# Side-chain choices for a nanobody against a transglutaminase-like protein

The target is a transglutaminase-like domain-containing protein from Gammaproteobacteria, possibly one domain of a longer chain. Its binding site spans helices, strands and loops, mixing nonpolar and polar side chains.

Target sequence: MATGLEKKLRKIFKRVNKNFVFARDPHGENWQMPPLDYDGKQRIEDDCDGFCLACRKLLREVGIPSRLVYCEIERRGHLVVEAQGWILDNLQDKVVANTMLRNYRWLRISGYEAGDPWHEIVG

Starting nanobody (VHH), the first lead: QLQLVESGGGLVQAGGSMRLSCAASGSIDDDYMGWHRQAPGKQRELVAAIISGSTYYDDSVKGRFTISRDNTKNTVYLQMNSLKVEDTAVYYCARLPPRELGKFYWGQGTQVTVSS

Here is the predicted structure of the unmutated complex.
Amino acid sequence: MATGLEKKLRKIFKRVNKNFVFARDPHGENWQMPPLDYDGKQRIEDDCDGFCLACRKLLREVGIPSRLVYCEIERRGHLVVEAQGWILDNLQDKVVANTMLRNYRWLRISGYEAGDPWHEIVG
Amino acid sequence: QLQLVESGGGLVQAGGSMRLSCAASGSIDDDYMGWHRQAPGKQRELVAAIISGSTYYDDSVKGRFTISRDNTKNTVYLQMNSLKVEDTAVYYCARLPPRELGKFYWGQGTQVTVSS
């Protein structure tokens, strides 16, 4: 049975995913490291940045702490949202635990507020 | 290794109050700190969290529970008022360091039992 947190995350994920149209870069496979000072006001020009910012906005409206996570999949950069180990990811069809994404290389993680510094992920 | 030790649990009548404490063996400044609970036969769920002074509460406890921290004592508290039988659970203190993805560090848990 899903927890109260998981139910809220699923609702937000479905809402963003239903209402979001992703433009694909014609070369589709390359993504640059997010700026070291990324604060949510800058646009990351790939398929995932708008999805993540929309998720994070809705999560903040309900008071759920979240972070942005930069990762690599088969040597291509990608961005997701994390809330207490759960991942909201435009490449997945549902909210998943971070441990289910074994082909993701977790590289950098933001703080909880806009403008907070990013850190390299350890462990 | 930073350790977390919960205390303050026990038996309380419905409508009563209880305060839980979580003592950390080192600094918890600016860390995500949370209280989670696990009722019999249920999954562990987030109850309340505190991050840099901002707080989150599960809907089931809003207005009744208050999370706080005292960084000079490396301690996090959960004040629980107007307790209900459904609040019966083992309560766990949790820490999520800023550089870790979803790897919570847990205390041993403290039992809270609310009798009708």

All structures and binding outcomes here come from calculation, not experiment. Numbering is sequential along each chain, rather than by an antibody scheme. Target residues are labelled as such; all others belong to the binder.

1. In CDR3, the backbone of Pro98 hydrogen-bonds to target Arg67, and Phe104 rests against target Gln84. What do Pro98→Gly and Phe104→Tyr do? Result: Computed binding goes down sharply. Both contacts survive, but among other shifts Asp59 loses its salt bridge to target Lys8. Glycine may loosen a loop that proline holds in shape.

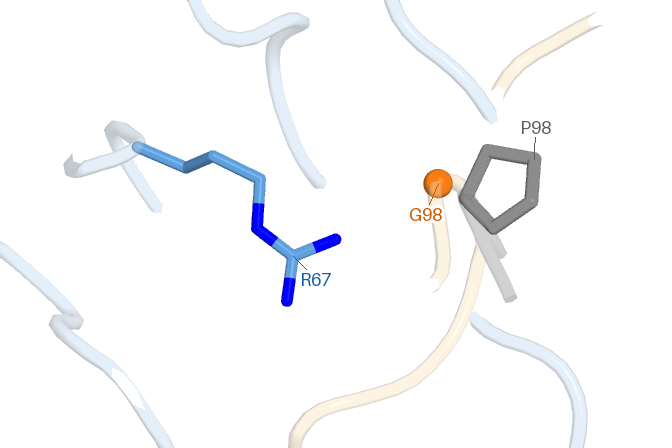
Pro98→Gly beside target Arg67, with the old side chain gray, the new one orange and target residues blue. Each close-up shows one of several predicted models, with close polar atoms joined by dashes; the text follows the consensus of the predictions, so the two can differ.

2. Leu101 in CDR3 nestles against target Glu82, Asn98 and Trp106. How does Leu101→Tyr fare with Phe104→Ser, which removes the ring beside target Gln84? Result: The calculation strongly disfavors the pair. The candidate cannot be placed reliably, so its contacts are unknown; tyrosine may be too bulky for leucine's space.

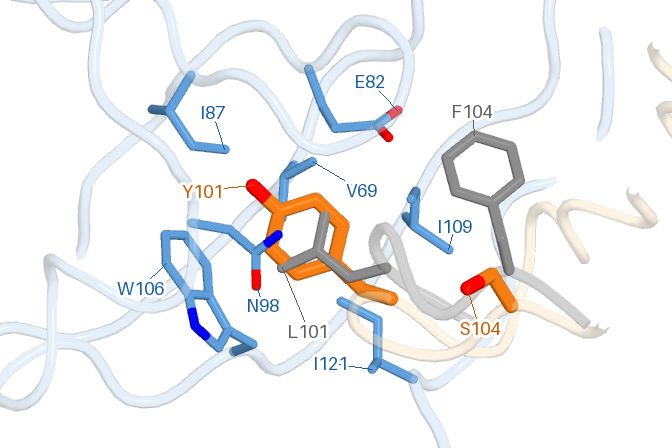
Leu101→Tyr and Phe104→Ser overlaid on the earlier pose, near target Glu82, Asn98 and Trp106.

3. Tyr56 in CDR2 hydrogen-bonds to target Lys8 and covers target Gly63, Ile64 and Pro65. What follows from Tyr56→Asp plus Pro98→Gln, next to target Arg67? Result: The candidate comes out far behind in the prediction, with no dependable binding geometry. Aspartate could attract lysine, but losing both an aromatic surface and proline's rigidity plausibly costs more.

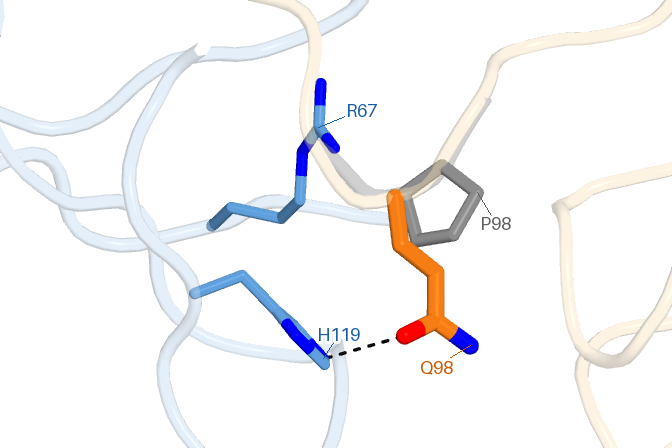
Pro98→Gln with target Arg67 and His119.

4. Suppose the rings facing target Lys8 and Gln84 are replaced through Tyr56→Ile and Phe104→Ser. What happens? Result: The modelled interaction gets weaker. Ile56 still touches target Gly63 and Pro65, but target Lys8 loses its hydrogen bond and its salt bridge with Asp59. Ser104 finds no stable partner, and new hydrogen bonds elsewhere apparently fail to compensate.

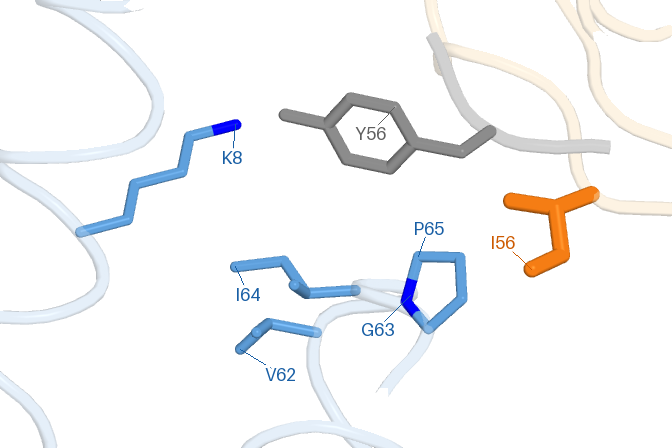
Tyr56→Ile with target Lys8, Gly63 and Pro65.

5. Arg99 in CDR3 lies against target His119 and Val122 and hydrogen-bonds to the backbones of target Glu120 and Val122. What is the effect of Arg99→Gly with Phe104→Leu, beside target Gln84? Result: The pair is predicted to be deleterious. Gly99 keeps only the main-chain bond to target Val122, and Leu104 merely grazes target Gln84. Reduced packing at either position could be responsible.

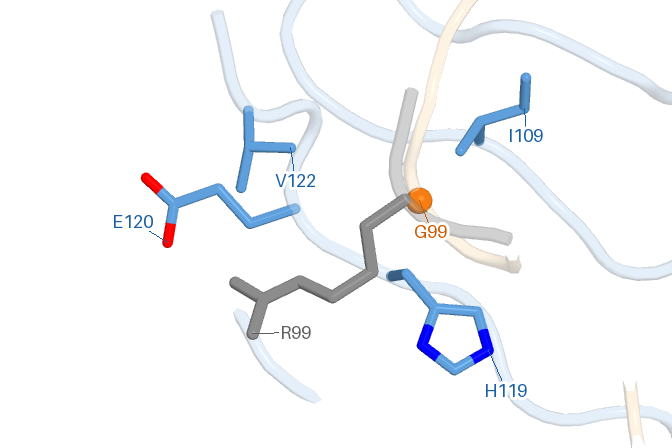
Arg99→Gly with target His119, Glu120 and Val122.

6. Ile51 in CDR2 contacts target Pro65 and Tyr112, while Lys103 in CDR3 hydrogen-bonds to the backbone of target Gly123. How do Ile51→Val and Lys103→Pro compare? Result: Computed binding goes up, and this candidate becomes the current lead. Val51 retains target Tyr112, Pro103 brushes target Asn98, and Tyr32 gains a hydrogen bond to target Gln84. With several contacts also lost, the gain has no clear explanation, though proline may stiffen CDR3 usefully.

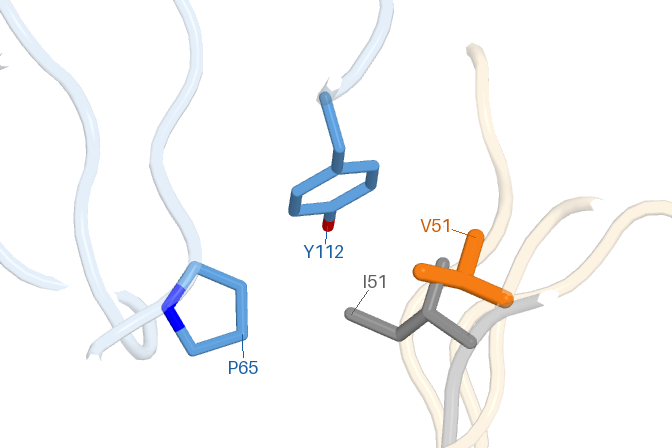
Ile51→Val with target Pro65 and Tyr112.

7. Gly102 in CDR3 lightly touches target Asn98, and Phe104 still meets target Gln84. What do Gly102→Glu and Phe104→Leu do to the current lead? Result: The modelled interaction gets much weaker. Glu102 only skims target Gly85, Asn98 and Thr99, and Leu104 has no lasting contact. The loop may need glycine's backbone freedom, phenylalanine's broad face, or both.

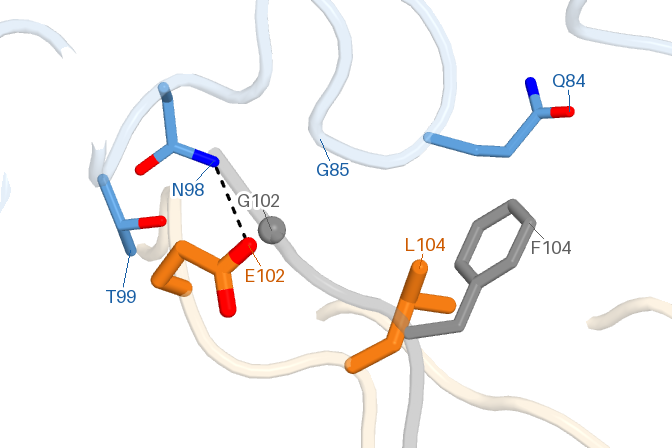
Gly102→Glu and Phe104→Leu with target Gln84, Gly85, Asn98 and Thr99.

8. Glu100 in CDR3 makes a backbone hydrogen bond to target Arg67. What if Glu100→Trp accompanies Phe104→Gln, at the contact with target Gln84? Result: This candidate is heavily disfavored by the calculation. The binder shifts, neither new residue holds a contact, and Arg99 loses its bond to target Glu120. The large indole may not suit the original loop arrangement.

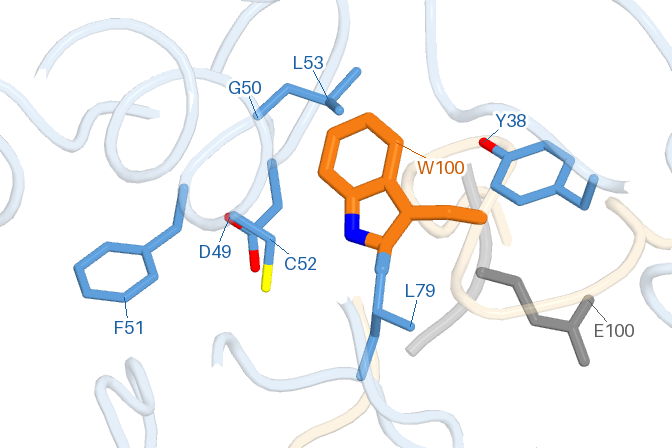
Glu100→Trp, with the old binder overlaid on the new pose, near target Tyr38, Phe51 and Leu53.

9. Tyr32 in CDR1 hydrogen-bonds to target Gln84 and leans on target Tyr112; Leu101 sits among target Val69, Glu82, Asn98 and Trp106. Where do Tyr32→Leu and Leu101→Asn leave the design? Result: It falls far behind in the prediction, and no trustworthy pose emerges. A polar amide at 101 is probably a poor match for valine and tryptophan neighbors.

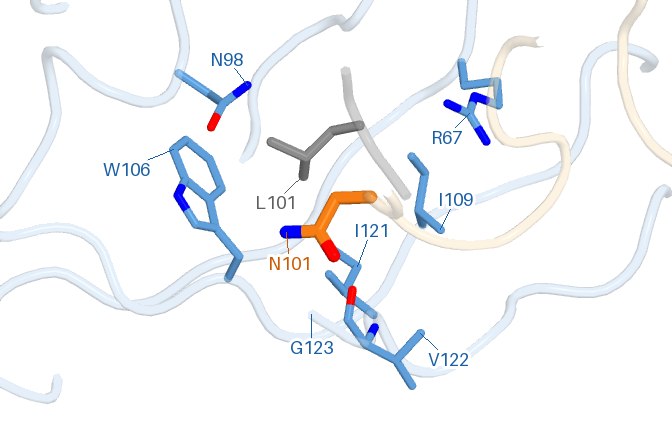
Leu101→Asn overlaid on the earlier pose, near target Asn98, Trp106 and Ile109.

10. Ser54 in CDR2 just reaches target Glu113, while Arg99 engages target His119, Glu120 and Val122. What comes of Ser54→Ala and Arg99→Ser? Result: Computed binding goes down. Ala54 has no steady partner, and Ser99 preserves only the main-chain bond to target Val122. Like glycine, serine seems too short to replace arginine's packing.

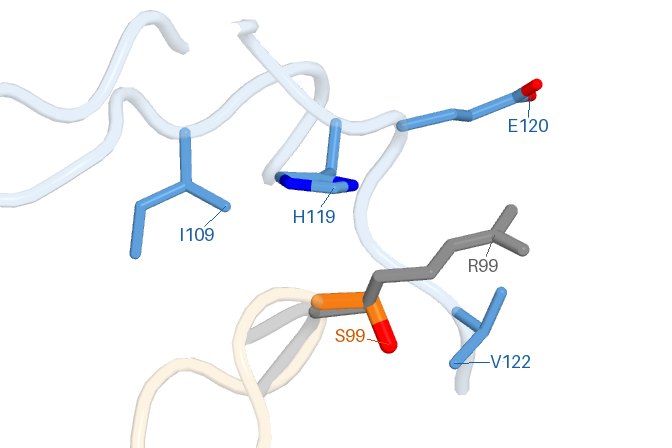
Arg99→Ser with target His119, Glu120 and Val122.

11. Leu101→Gly removes the side chain beside target Val69 and Trp106, while Gly102→Tyr adds one near target Asn98. How does moving the bulk along by one position turn out? Result: It is predicted to be severely deleterious, and the binder's placement is uncertain. Tyrosine presumably cannot fill the vacated space from next door and may distort the turn.

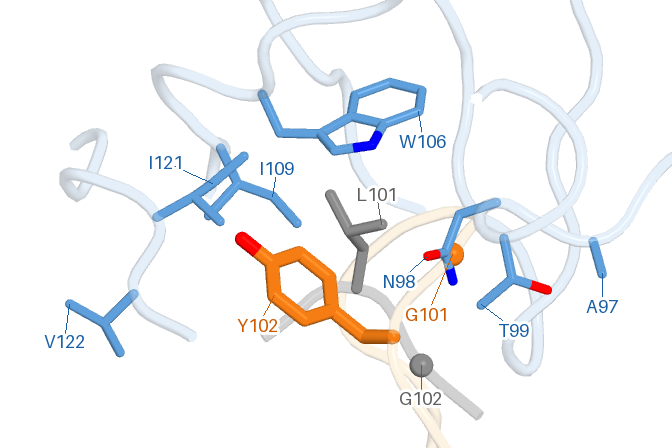
Leu101→Gly and Gly102→Tyr overlaid on the earlier pose, near target Asn98, Thr99 and Trp106.

12. Asp58 in CDR2 has no consistent target contact. What happens when Asp58→Ser joins Arg99→Lys, keeping a positive charge near target His119 and Glu120? Result: The calculation disfavors the pair. Ser58 remains unengaged, and Lys99 keeps arginine's contacts except the bond to the backbone of target Glu120. Charge and length alone may not reproduce what the guanidinium group offers.

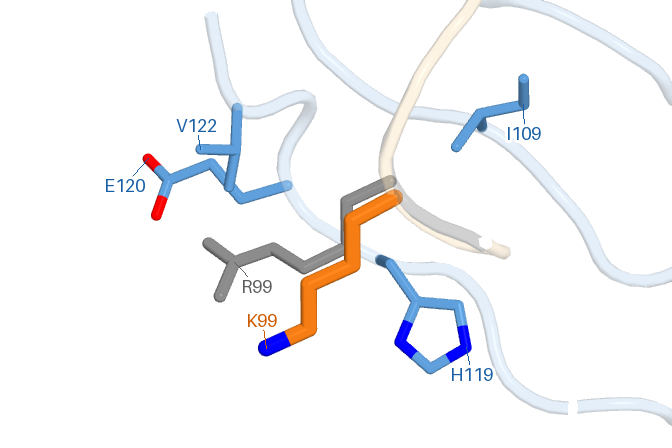
Arg99→Lys with target His119, Glu120 and Val122.

13. Tyr32 faces target Gln84 and Tyr112, and Leu101 faces target Val69, Glu82, Asn98 and Trp106. How does Tyr32→Leu fare alongside Leu101→Ile? Result: The modelled interaction gets stronger, and both substitutions enter the current lead. Leu32 gives up a hydrogen bond but adds contact with target Pro65. Ile101 keeps leucine's partners, reaches target Ile87 and forms a backbone hydrogen bond to target Asn98, while Pro97 gains one to target Arg67. Isoleucine's branching may fit this patch more closely. Since candidate 9 differs only in having Asn101, the gap between the two traces to that position.

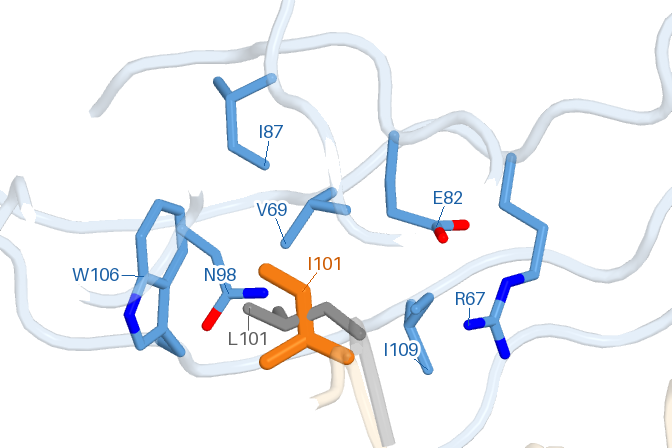
Leu101→Ile with target Val69, Ile87, Asn98 and Trp106.

14. Tyr56 now bonds to target Lys8 and contacts target Gly63 and Ile64, while Asp58 skims target Gly4 and Leu5. What do Tyr56→Val and Asp58→Trp bring? Result: The candidate comes out behind in the prediction. Trp58 lies against target Gly4, Leu5 and Lys8, and Val56 against target Gly63 and Pro65. The added packing apparently cannot offset losing tyrosine's hydrogen bond and Ile101's recently gained contacts.

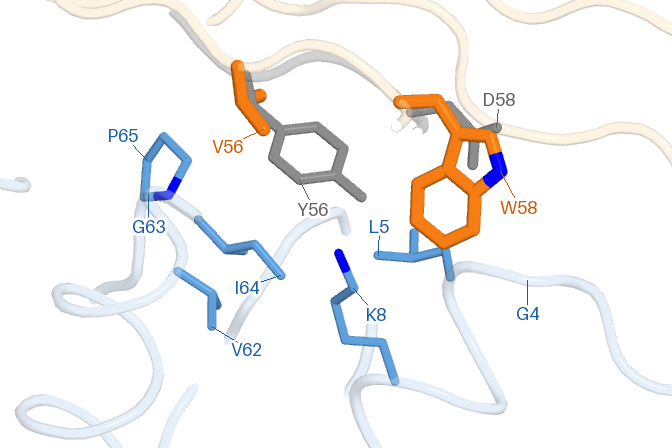
Tyr56→Val and Asp58→Trp with target Gly4, Leu5, Lys8 and Pro65.

15. What is the effect of Tyr56→Ile with Pro98→Leu, replacing residues that hydrogen-bond to target Lys8 and Arg67, respectively? Result: Computed binding drops steeply, leaving no reliable structure to inspect. As with glycine and glutamine at 98, losing proline's backbone constraint may contribute.

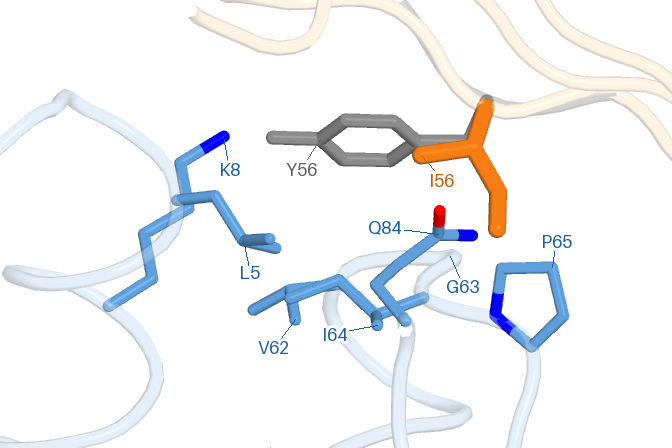
Tyr56→Ile overlaid on the earlier pose, near target Lys8, Gly63 and Pro65.

16. Leu32 touches target Pro65, Gln84 and Tyr112. Arg99 still holds target His119 and Val122, though it no longer bonds to target Glu120. What follows from Leu32→Tyr and Arg99→Gly? Result: The pair is predicted to be deleterious. Tyr32 misses target Pro65, and Gly99 makes only glancing contacts, losing even its main-chain bond. Arginine's side chain may help seat that backbone.

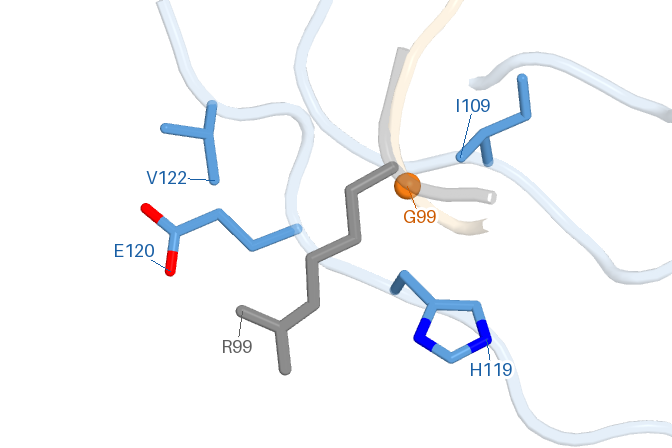
Arg99→Gly with target Ile109, His119, Glu120 and Val122.

17. What if Leu32→Tyr, at the same patch, is paired with Glu100→Ser, where the backbone bonds to target Arg67? Result: The modelled interaction weakens. Ser100 keeps that bond, while Tyr32 again meets target Gln84 and Tyr112 but not target Pro65. The lost packing may matter, as may removing a negative charge near the target's arginine.

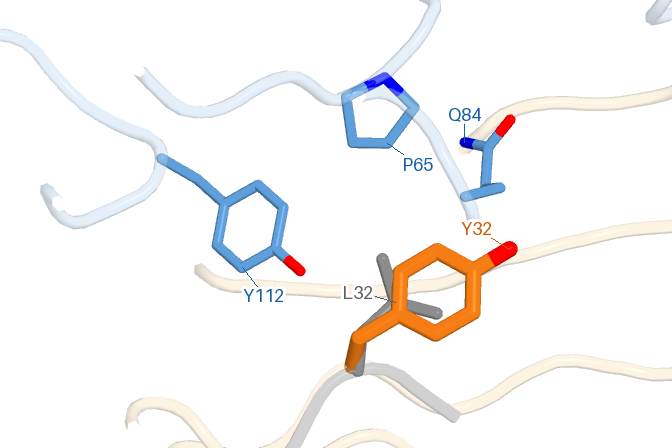
Leu32→Tyr with target Pro65, Gln84 and Tyr112.

The best design overall is candidate 13, carrying Tyr32→Leu, Ile51→Val, Leu101→Ile and Lys103→Pro. It comes out far ahead of the start in the prediction, and its interface is modelled with confidence.

Final sequence: QLQLVESGGGLVQAGGSMRLSCAASGSIDDDLMGWHRQAPGKQRELVAAIVSGSTYYDDSVKGRFTISRDNTKNTVYLQMNSLKVEDTAVYYCARLPPREIGPFYWGQGTQVTVSS

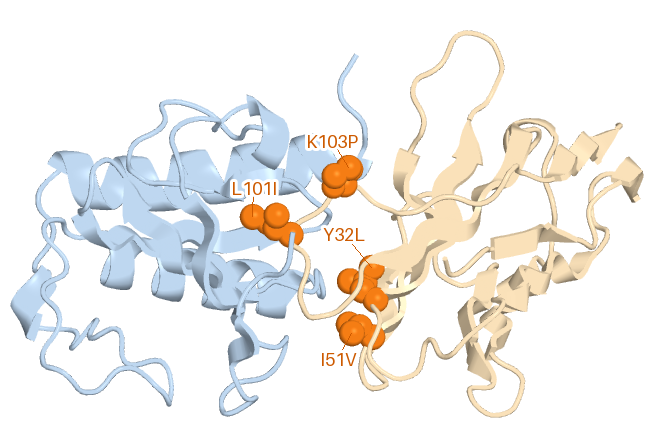
The final complex, with the target pale blue, the binder pale orange and side chains that differ from the start as orange spheres.

Because substitutions come in pairs, most preferences at single positions are inferences. The predictions favor a CDR3 with a branched aliphatic residue at 101, isoleucine in the best design, against target Val69, Ile87 and Trp106. They also favor Pro97, Pro98 and Glu100 presenting their backbones to target Arg67, Arg99 lying along target His119 and Val122, and Phe104 on target Gln84, with Gly102 and Pro103 completing the loop. Outside CDR3, they favor nonpolar Leu32 and Val51 against target Pro65 and Tyr112, with Tyr56 and framework Asp59 engaging target Lys8.

The changes to avoid, by the same predictions, are tyrosine, asparagine or glycine at 101, bulk at 100 or 102, smaller nonaromatic residues at 56, and replacement of Pro98, Arg99 or Phe104.